Q: A phenylalanine on a loop of the target, a DUF5397 family protein from Acidithiobacillus, sits among several side chains of an antibody Fv. The target's sequence is MPPLLENVLYNHEIRRVPMQPHIAGFPHPELIGTFRQFGPFGIPYQILKEGHDTVKGWTVEIEVPQTGERLEYPLKDALDDPEAR

The Fv starts as VH: EVQLVESGGGLVQPGGSLRLSCVASGLTYNFNAMSWVRQAPGKGLEWVSAISYNGAYIYYSDSVKGRFTISRDSSMNTLYLQMDSLRVEDTAVYFCARHELVLPKERGSASIFLGYWGQGTLVTVSS VL: QSVVTQPPSVSAAPGQKVTISCSGGSFDLGKYQISWYQQLPGTAPKLLIYDNNKRASGIPDRFSGSKSGTSATLDITGLQTGDEADYYCGTTDSKRSEVVFGGGTKLTVL

A model of the two together, with the target as the first chain:
Amino acid sequence: MPPLLENVLYNHEIRRVPMQPHIAGFPHPELIGTFRQFGPFGIPYQILKEGHDTVKGWTVEIEVPQTGERLEYPLKDALDDPEAR
Amino acid sequence: EVQLVESGGGLVQPGGSLRLSCVASGLTYNFNAMSWVRQAPGKGLEWVSAISYNGAYIYYSDSVKGRFTISRDSSMNTLYLQMDSLRVEDTAVYFCARHELVLPKERGSASIFLGYWGQGTLVTVSS
Amino acid sequence: QSVVTQPPSVSAAPGQKVTISCSGGSFDLGKYQISWYQQLPGTAPKLLIYDNNKRASGIPDRFSGSKSGTSATLDITGLQTGDEADYYCGTTDSKRSEVVFGGGTKLTVL
């Protein structure tokens, strides 16, 4: 789901221009694949992919390796969480 | 079902050392951070130190930093507090407490709180 | 320098309601989850409320919590003499990696 090189052309058609990068609206694609933990006193989770842009802000889909659970989690909380060590 | 039992408290002179232990039973060791919380006679609760489930994150209050060392041994379900350079103001009942984490449901945040507490062990620092 | 403030004491008669507040001054409680603890005389604290308003197992529904803006409250209705205890609010300060307690409130049931 990350932004891709799109078929955007300088030249006429699909010509010599790489696709215009278009942000899919998810503000932190660099977080995808990374591990954080639920605060310093929590356990690790992995950010699997972007979630949804809701009225309360973006979400991410995460997985908790120790339990195998997957859930949708607020991006703002993920940004505040420390890296898993 | 979950039980936390502290031990190792006692009377010690200023400048002395004491090691507290907290043994957990039940299903307490899987994914939980642990804390020490103390309460001086007639006073409120004061957080002392915490350690993450795997020991990677360790935190101390300023009042004990440099004098106390928290550690844990997952194979023995045991939490420790090594207290060095003890002072009269360290006199308190010391509780161990297990952090509980409730995973968020849907688009909520995680909840973290002290869900289980031991009975406490008294440390008295006096000449 | 944030201090989590609770009234030092509250009192009411059996059957009545009390409200215990928890506020942070410069410590913004609105950013954190709030828990409440009961400490009966001579005993260890026990969890009453977590996640602002969820009751711990075995806690009767006459205990309720809420959070509004930068303050939180614990309401106890139908007061009983056995509710006489010290009550603490608490939270995890994710920015400073500390556990923070309020100063405590002594409830007297007259």
């Amino acid at each position: 789901m990350p932004p891709l090189l799109e078929n955007v052309l300088y030249n006429h058609e699909i010509r010599r221009v790489p696709m215009q990068p278009h942000i899919a609206g998810f503000p932190h694609p660099e977080l995808i694949g990374t591990f954080r933990q639920f605060g310093p006193f929590g356990i690790p989770y992995q950010i699997l992919k972007e979630g949804h842009d809701t009225v309360k802000g973006w979400t991410v889909e995460i997985e908790v390796p120790q339990t195998g659970e997957r859930l949708e989690y607020p991006l703002k909380d993920a940004l505040d969480d420390p890296e898993a060590r | 079902e979950v039980q936390l039992v502290e031990s190792g408290g006692g009377l010690v002179q200023p400048g002395g050392s004491l090691r507290l232990s907290c043994v957990a039973s039940g299903l307490t060791y899987n994914f939980n951070a642990m804390s020490w919380v103390r309460q001086a006679p007639g006073k409120g609760l004061e957080w002392v130190s915490a350690i993450s489930y795997n020991g990677a994150y360790i935190y101390y209050s300023d009042s004990v930093k440099g004098r106390f060392t928290i550690s844990r041994d997952s194979s023995m379900n045991t939490l420790y507090l090594q207290m060095d350079s003890l002072r009269v103001e360290d006199t308190a009942v010391y509780f161990c407490a297990r952090h509980e984490l409730v995973l968020p449901k849907e688009r909520g945040s995680a909840s973290i709180f002290l869900g289980y507490w031991g009975q406490g062990t008294l440390v008295t620092v006096s000449s | 320098q944030s201090v989590v403030t609770q009234p030092p004491s509250v009192s009411a008669a059996p059957g009545q309601k009390v409200t215990i507040s928890c506020s942070g001054g410069s410590f913004d409680l609105g950013k954190y989850q709030i828990s409440w603890y009961q400490q009966l005389p001579g005993t260890a604290p026990k969890l009453l409320i977590y996640d602002n308003n969820k009751r711990a197992s075995g806690i009767p529904d006459r205990f309720s919590g809420s959070k509004s803006g930068t303050s939180a409250t614990l309401d106890i209705t139908g007061l009983q003499t056995g509710d006489e205890a010290d009550y603490y609010c608490g939270t995890t300060d994710s920015k400073r990696s500390e556990v923070v307690f309020g100063g405590g409130t002594k409830l007297t049931v007259l």

With each chain numbered sequentially, that phenylalanine is F41. What are the answers based on?

A: Structures and binding changes alike are computed, with nothing measured. Each design is compared with the template, the best one so far.

Q: Heavy A33, in CDR-H1, rests against target F41. Does A33I weaken the interaction?

A: Yes, the predicted interaction is far weaker, and no reliable pose emerges. Isoleucine's branched bulk may crowd the space F41 occupies.

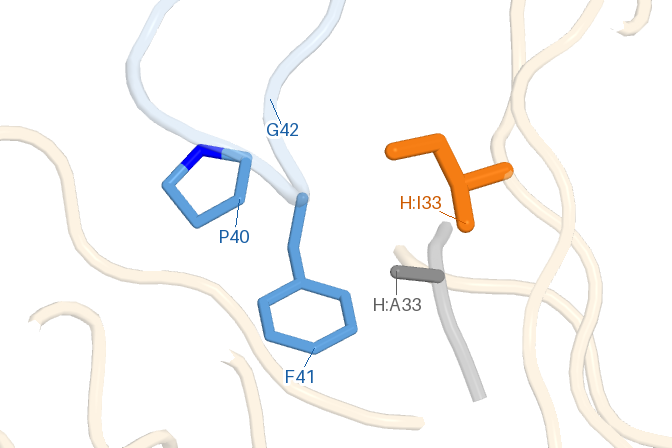
Heavy A33I near target P40, F41 and G42, with the old side chain gray, the new orange and the target blue. Only one of the repeated predictions is pictured each time, with dashes for its possible hydrogen bonds; only those that persist from model to model count as bonds in the text.

Q: Heavy Y53 touches target P44, heavy L103 touches F38, V64 and E69, and light E98 has no steady partner. Do Y53R, L103F and E98G together strengthen binding?

A: No, predicted binding gets weaker. R53 keeps P44, F103 meets F38 and L71, and G98 grazes F41. The pose shifts and heavy P104 loses its contacts, but no single change can be blamed.

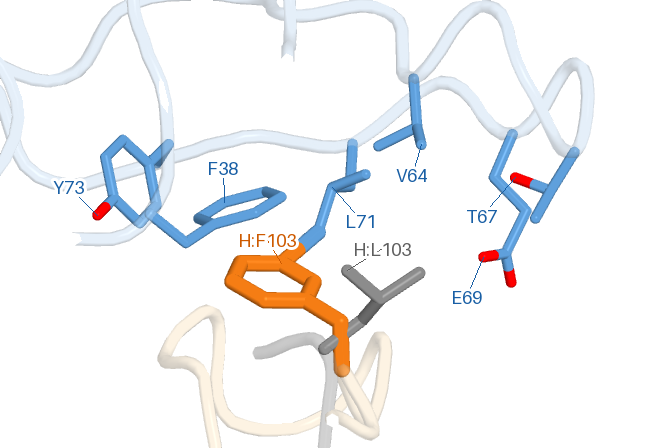
Heavy L103F among target F38, V64, E69 and L71.

Q: How does heavy Y53R alone, on target P44 in CDR-H2, affect the bound state?

A: The modelled complex is destabilised. Arginine still reaches P44, but a charged side chain probably suits proline's nonpolar ring less well.

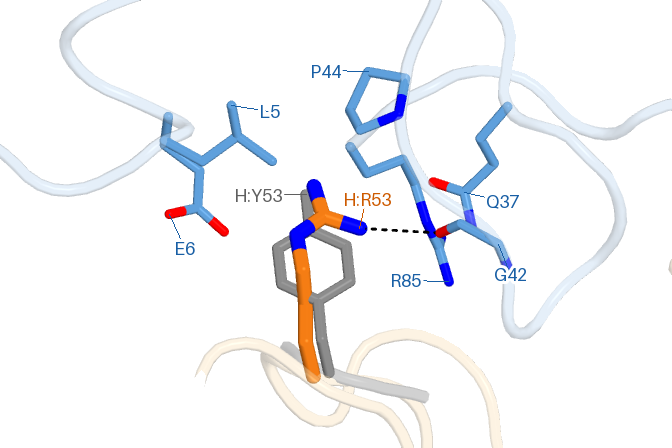
Heavy Y53R near target Q37 and P44, with the old binder overlaid on the new pose.

Q: Heavy Y57 lies against target Q37, P82 and R85, hydrogen-bonding to R85 and the E83 backbone. Is Y57H likely to be harmful alongside heavy A33V and Y53R, on F41 and P44?

A: Yes, the prediction is worse. The pose shifts: V33 keeps F41, R53 only brushes Q66, and H57 holds just Q37, with a hydrogen bond. Y53R already costs something alone, so the others' share is unclear.

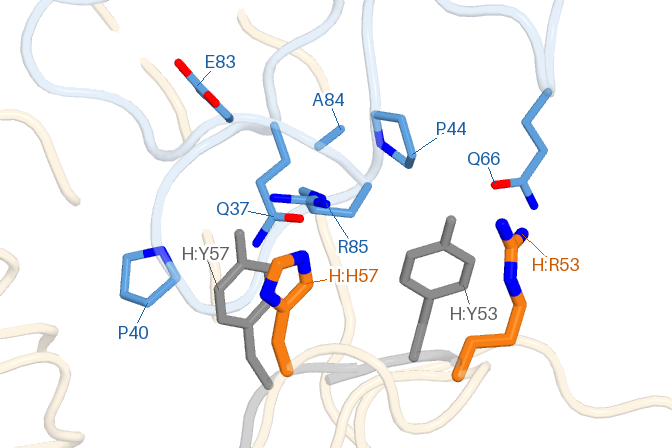
Heavy Y57H and Y53R near target Q37, P44, Q66 and R85.

Q: Heavy E100, in CDR-H3, has no steady target contact. Does E100D weaken the interaction?

A: No, the predicted interaction tightens, and this becomes the template. D100 has no steady contact either. Heavy I112 gains F41 and light S97 gains P40, while heavy R107 loses its salt bridge to E72. The shorter side chain may act indirectly, through the loop's shape.

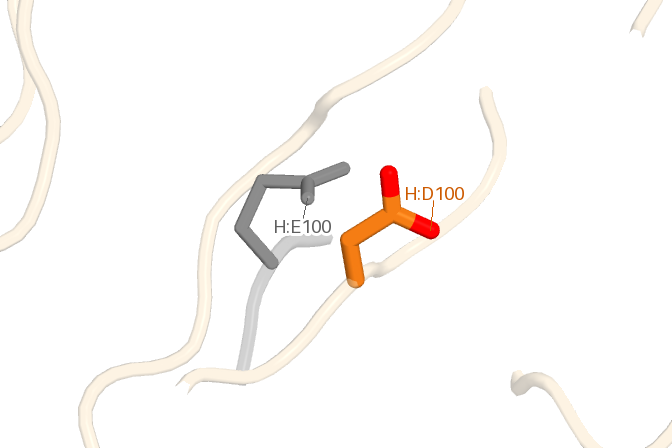
Heavy E100D, with no target residue close enough to draw.

Q: Heavy P104 sits against target F38, L71 and Y73. Does P104N strengthen binding?

A: Yes, binding is predicted to strengthen, so the template takes this change. N104 hardly reaches L71, but the pose shifts: heavy L103 and K105 gain L71 and light K31 meets D77, while L103 leaves V64 and heavy I112 leaves F41. Removing proline's backbone constraint may let the loop settle differently.

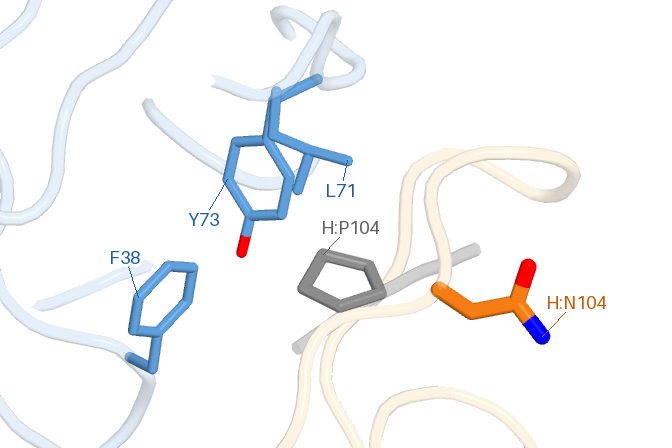
Heavy P104N beside target F38, L71 and Y73.

Q: Heavy Y57 now contacts target Q37, P82 and R85 and bonds to the E83 backbone. What does Y57K do to the bound state?

A: Its predicted stability is about the same, and the template stays. Lysine keeps the backbone hydrogen bond and loses the rest, suggesting the ring's packing is dispensable.

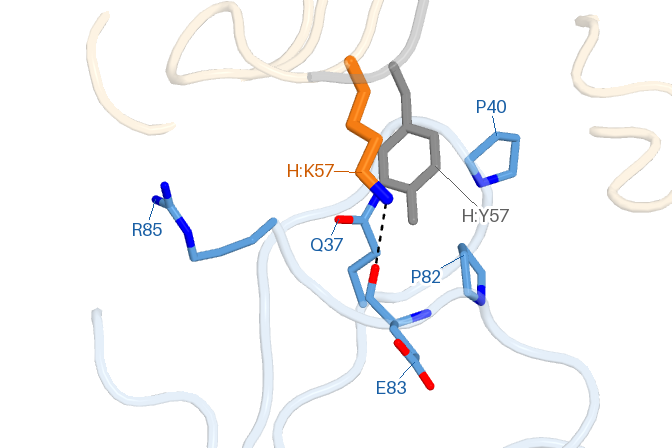
Heavy Y57K near target Q37, P82, E83 and R85.

Q: Heavy L101 and I112 touch target F38, and light S97 touches P40. Are L101T, I112V and S97A together likely to be harmful?

A: No, they are predicted to help, and all join the template. T101 contacts F38 and I43 and hydrogen-bonds to the I43 backbone, V112 lies against F41 and G42, and A97 keeps P40. Smaller side chains may fit more snugly, with threonine adding a polar anchor, though the credit cannot be divided.

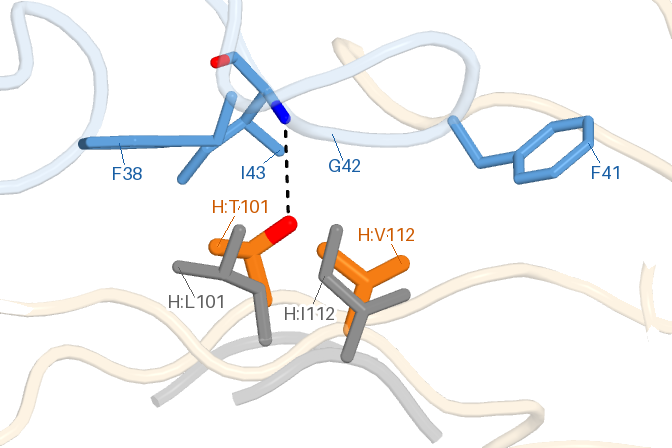
Heavy L101T and I112V beside target F38, F41, G42 and I43.

Q: Heavy F31 touches target P44 and Q66, heavy A33 touches F41, and heavy G108 skims the stretch from L71 to P74. Do F31Y, A33D and G108S weaken the interaction?

A: No, the predicted interaction is essentially unaffected, so none is kept. Y31 retains only Q66, D33 stays on F41, and S108 hydrogen-bonds to the E72 backbone. Gains and losses could be cancelling.

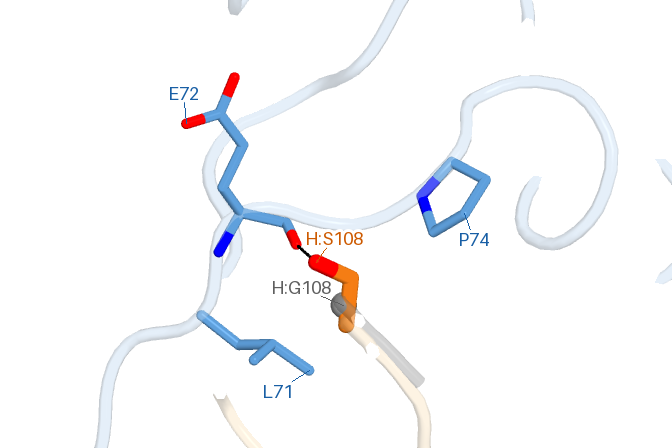
Heavy G108S near target L71, E72 and P74.

Q: Heavy S52, in CDR-H2, just grazes target Q37. Does S52N strengthen binding?

A: No, predicted binding stays about the same, and serine remains. Asparagine hydrogen-bonds to Q37, perhaps only replacing bonds to water.

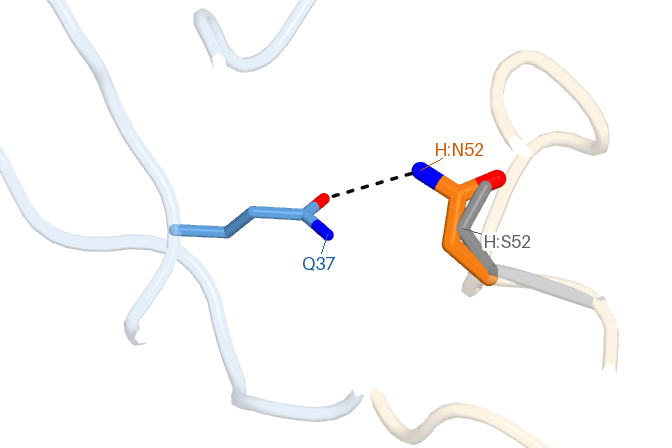
Heavy S52N beside target Q37, with the old binder overlaid on the new pose.

Q: How would you characterise heavy Y53F, where the tyrosine rests on target P44?

A: The modelled complex is about as stable, leaving the template as it is. Phenylalanine keeps P44, so the hydroxyl seems unnecessary.

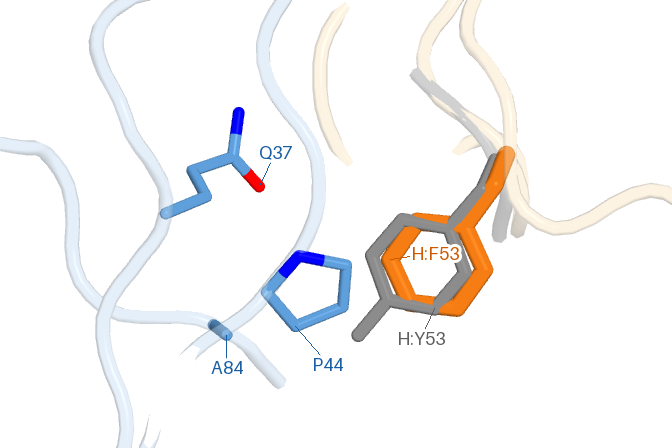
Heavy Y53F near target Q37, P44 and A84.

Q: Light T92, in CDR-L3, contacts target F41. Is T92I likely to be harmful?

A: No, it is predicted to be neutral and is not kept. Isoleucine also contacts F41, and the extra nonpolar surface apparently adds little.

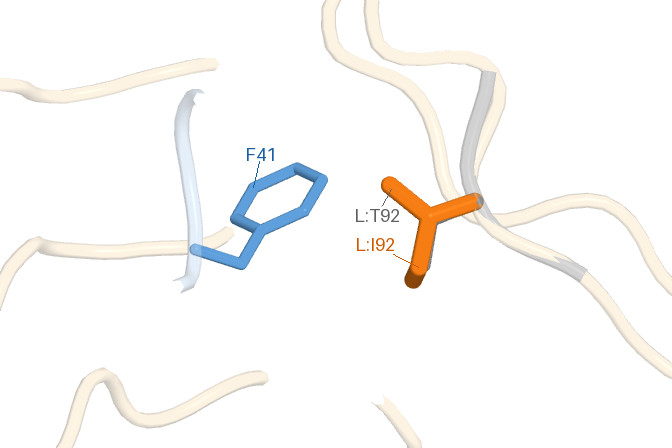
Light T92I beside target F41.

Q: Heavy L103 now nestles among target F38, V64, E69 and L71. Does L103E weaken the interaction?

A: Yes, the predicted loss is large. Glutamate still reaches F38, V64 and L71, but brings its negative charge close to E69. Repulsion, plus a charge in a hydrophobic patch, is the likely cause.

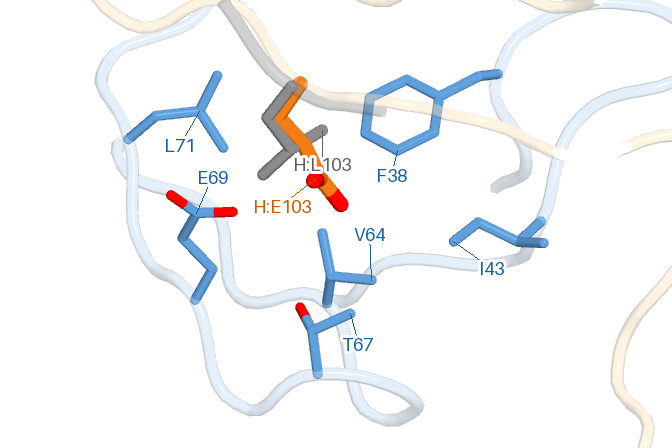
Heavy L103E among target F38, V64, E69 and L71, with the old binder overlaid on the new pose.

Q: Light E98 now brushes target F41. Does E98R strengthen binding?

A: No, computed binding hardly moves, and the template stands. Arginine is just as marginal to F41, so charge seems unimportant here.

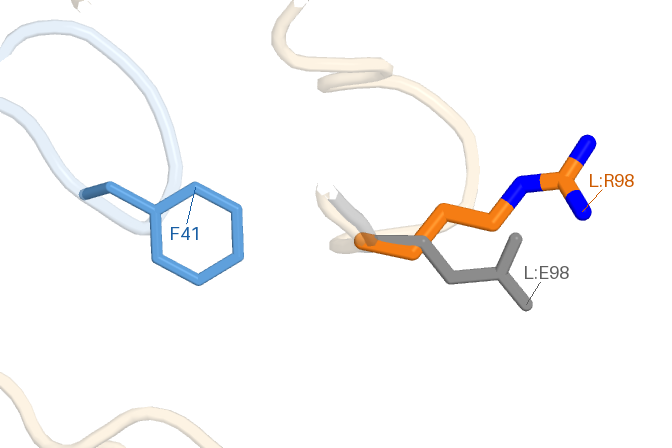
Light E98R near target F41.

Q: Light S94 touches target P40. What is the impact of S94K on the bound state?

A: Little is predicted, so serine stays. Lysine also touches P40, presumably leaving its charged tip in solvent.

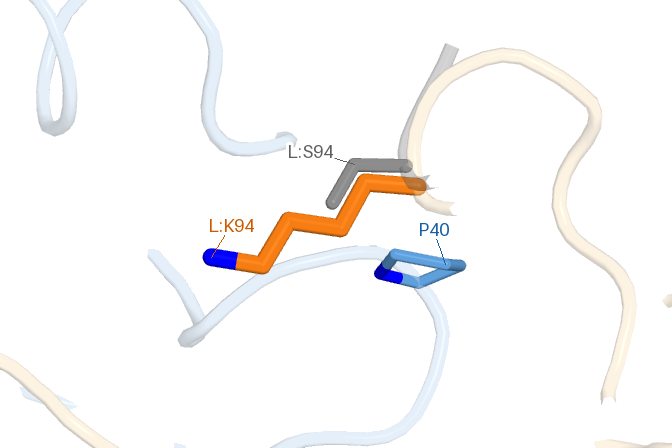
Light S94K beside target P40.

Q: Light Q33, in CDR-L1, has no steady partner on the target. Is Q33K likely to be harmful?

A: No, the prediction is neutral, and the change is dropped. Lysine finds no steady partner either, which probably explains it.

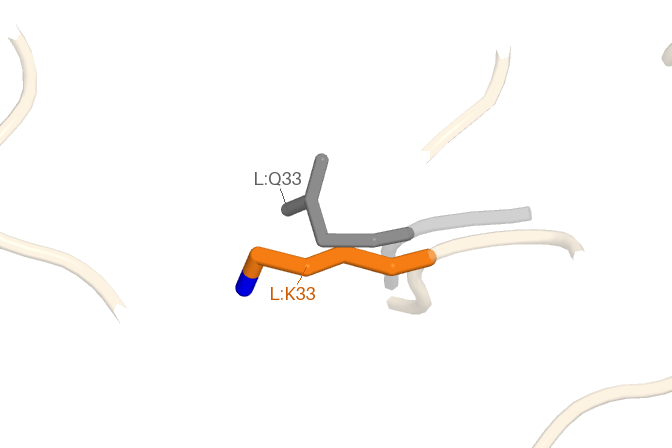
Light Q33K, with no target residue close enough to draw.

Q: Does heavy Y53L, replacing the ring that lies on target P44, weaken the interaction?

A: No, the predicted interaction is much the same, and tyrosine stays. Leucine keeps P44. Since phenylalanine is also tolerated and arginine is worse, hydrophobic contact seems to matter more than aromaticity.

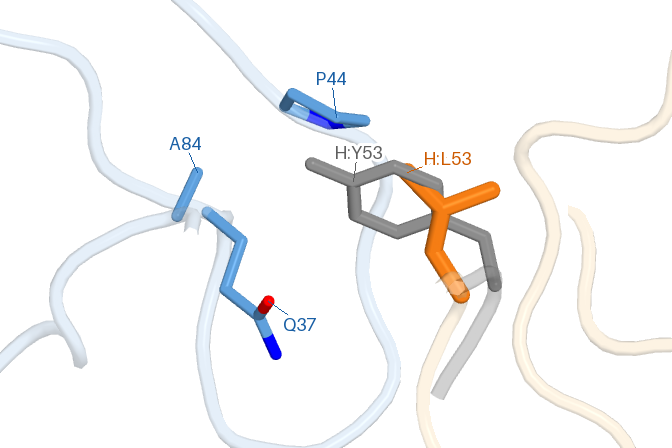
Heavy Y53L near target Q37, P44 and A84.

Q: Which design is best overall?

A: The one carrying heavy E100D, L101T, P104N and I112V with light S97A. It is predicted to bind far better than the start, with a confidently modelled interface. Its sequence is VH: EVQLVESGGGLVQPGGSLRLSCVASGLTYNFNAMSWVRQAPGKGLEWVSAISYNGAYIYYSDSVKGRFTISRDSSMNTLYLQMDSLRVEDTAVYFCARHDTVLNKERGSASVFLGYWGQGTLVTVSS VL: QSVVTQPPSVSAAPGQKVTISCSGGSFDLGKYQISWYQQLPGTAPKLLIYDNNKRASGIPDRFSGSKSGTSATLDITGLQTGDEADYYCGTTDSKRAEVVFGGGTKLTVL

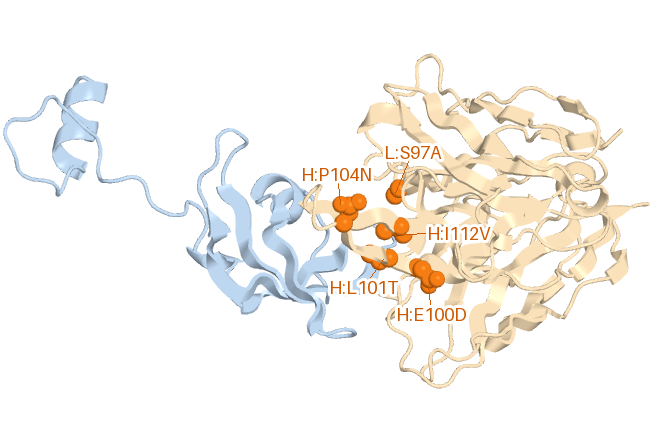
The final complex, with the target pale blue, the binder pale orange and the changed side chains as orange spheres.

Q: What does this target want from a binder?

A: The predictions favor enclosing target F41 with heavy A33, W47, A50, Y59, H99 and V112 and light T92 and V99, while heavy Y59 and light S94 and A97 cover P40. They favor leucine at heavy 103, against F38, V64 and L71, and a hydrophobic side chain at heavy 53, on P44. In CDR-H3, aspartate at 100 and asparagine at 104 each help, probably through loop shape. Threonine at 101, bonded to the I43 backbone, belongs to a favorable group of changes but is not tested alone.

They disfavor isoleucine at heavy 33, arginine at heavy 53 and, at heavy 103, a negative charge beside target E69. New charges on the light chain's fringe, or an extra hydrogen bond to Q37, bring no predicted gain.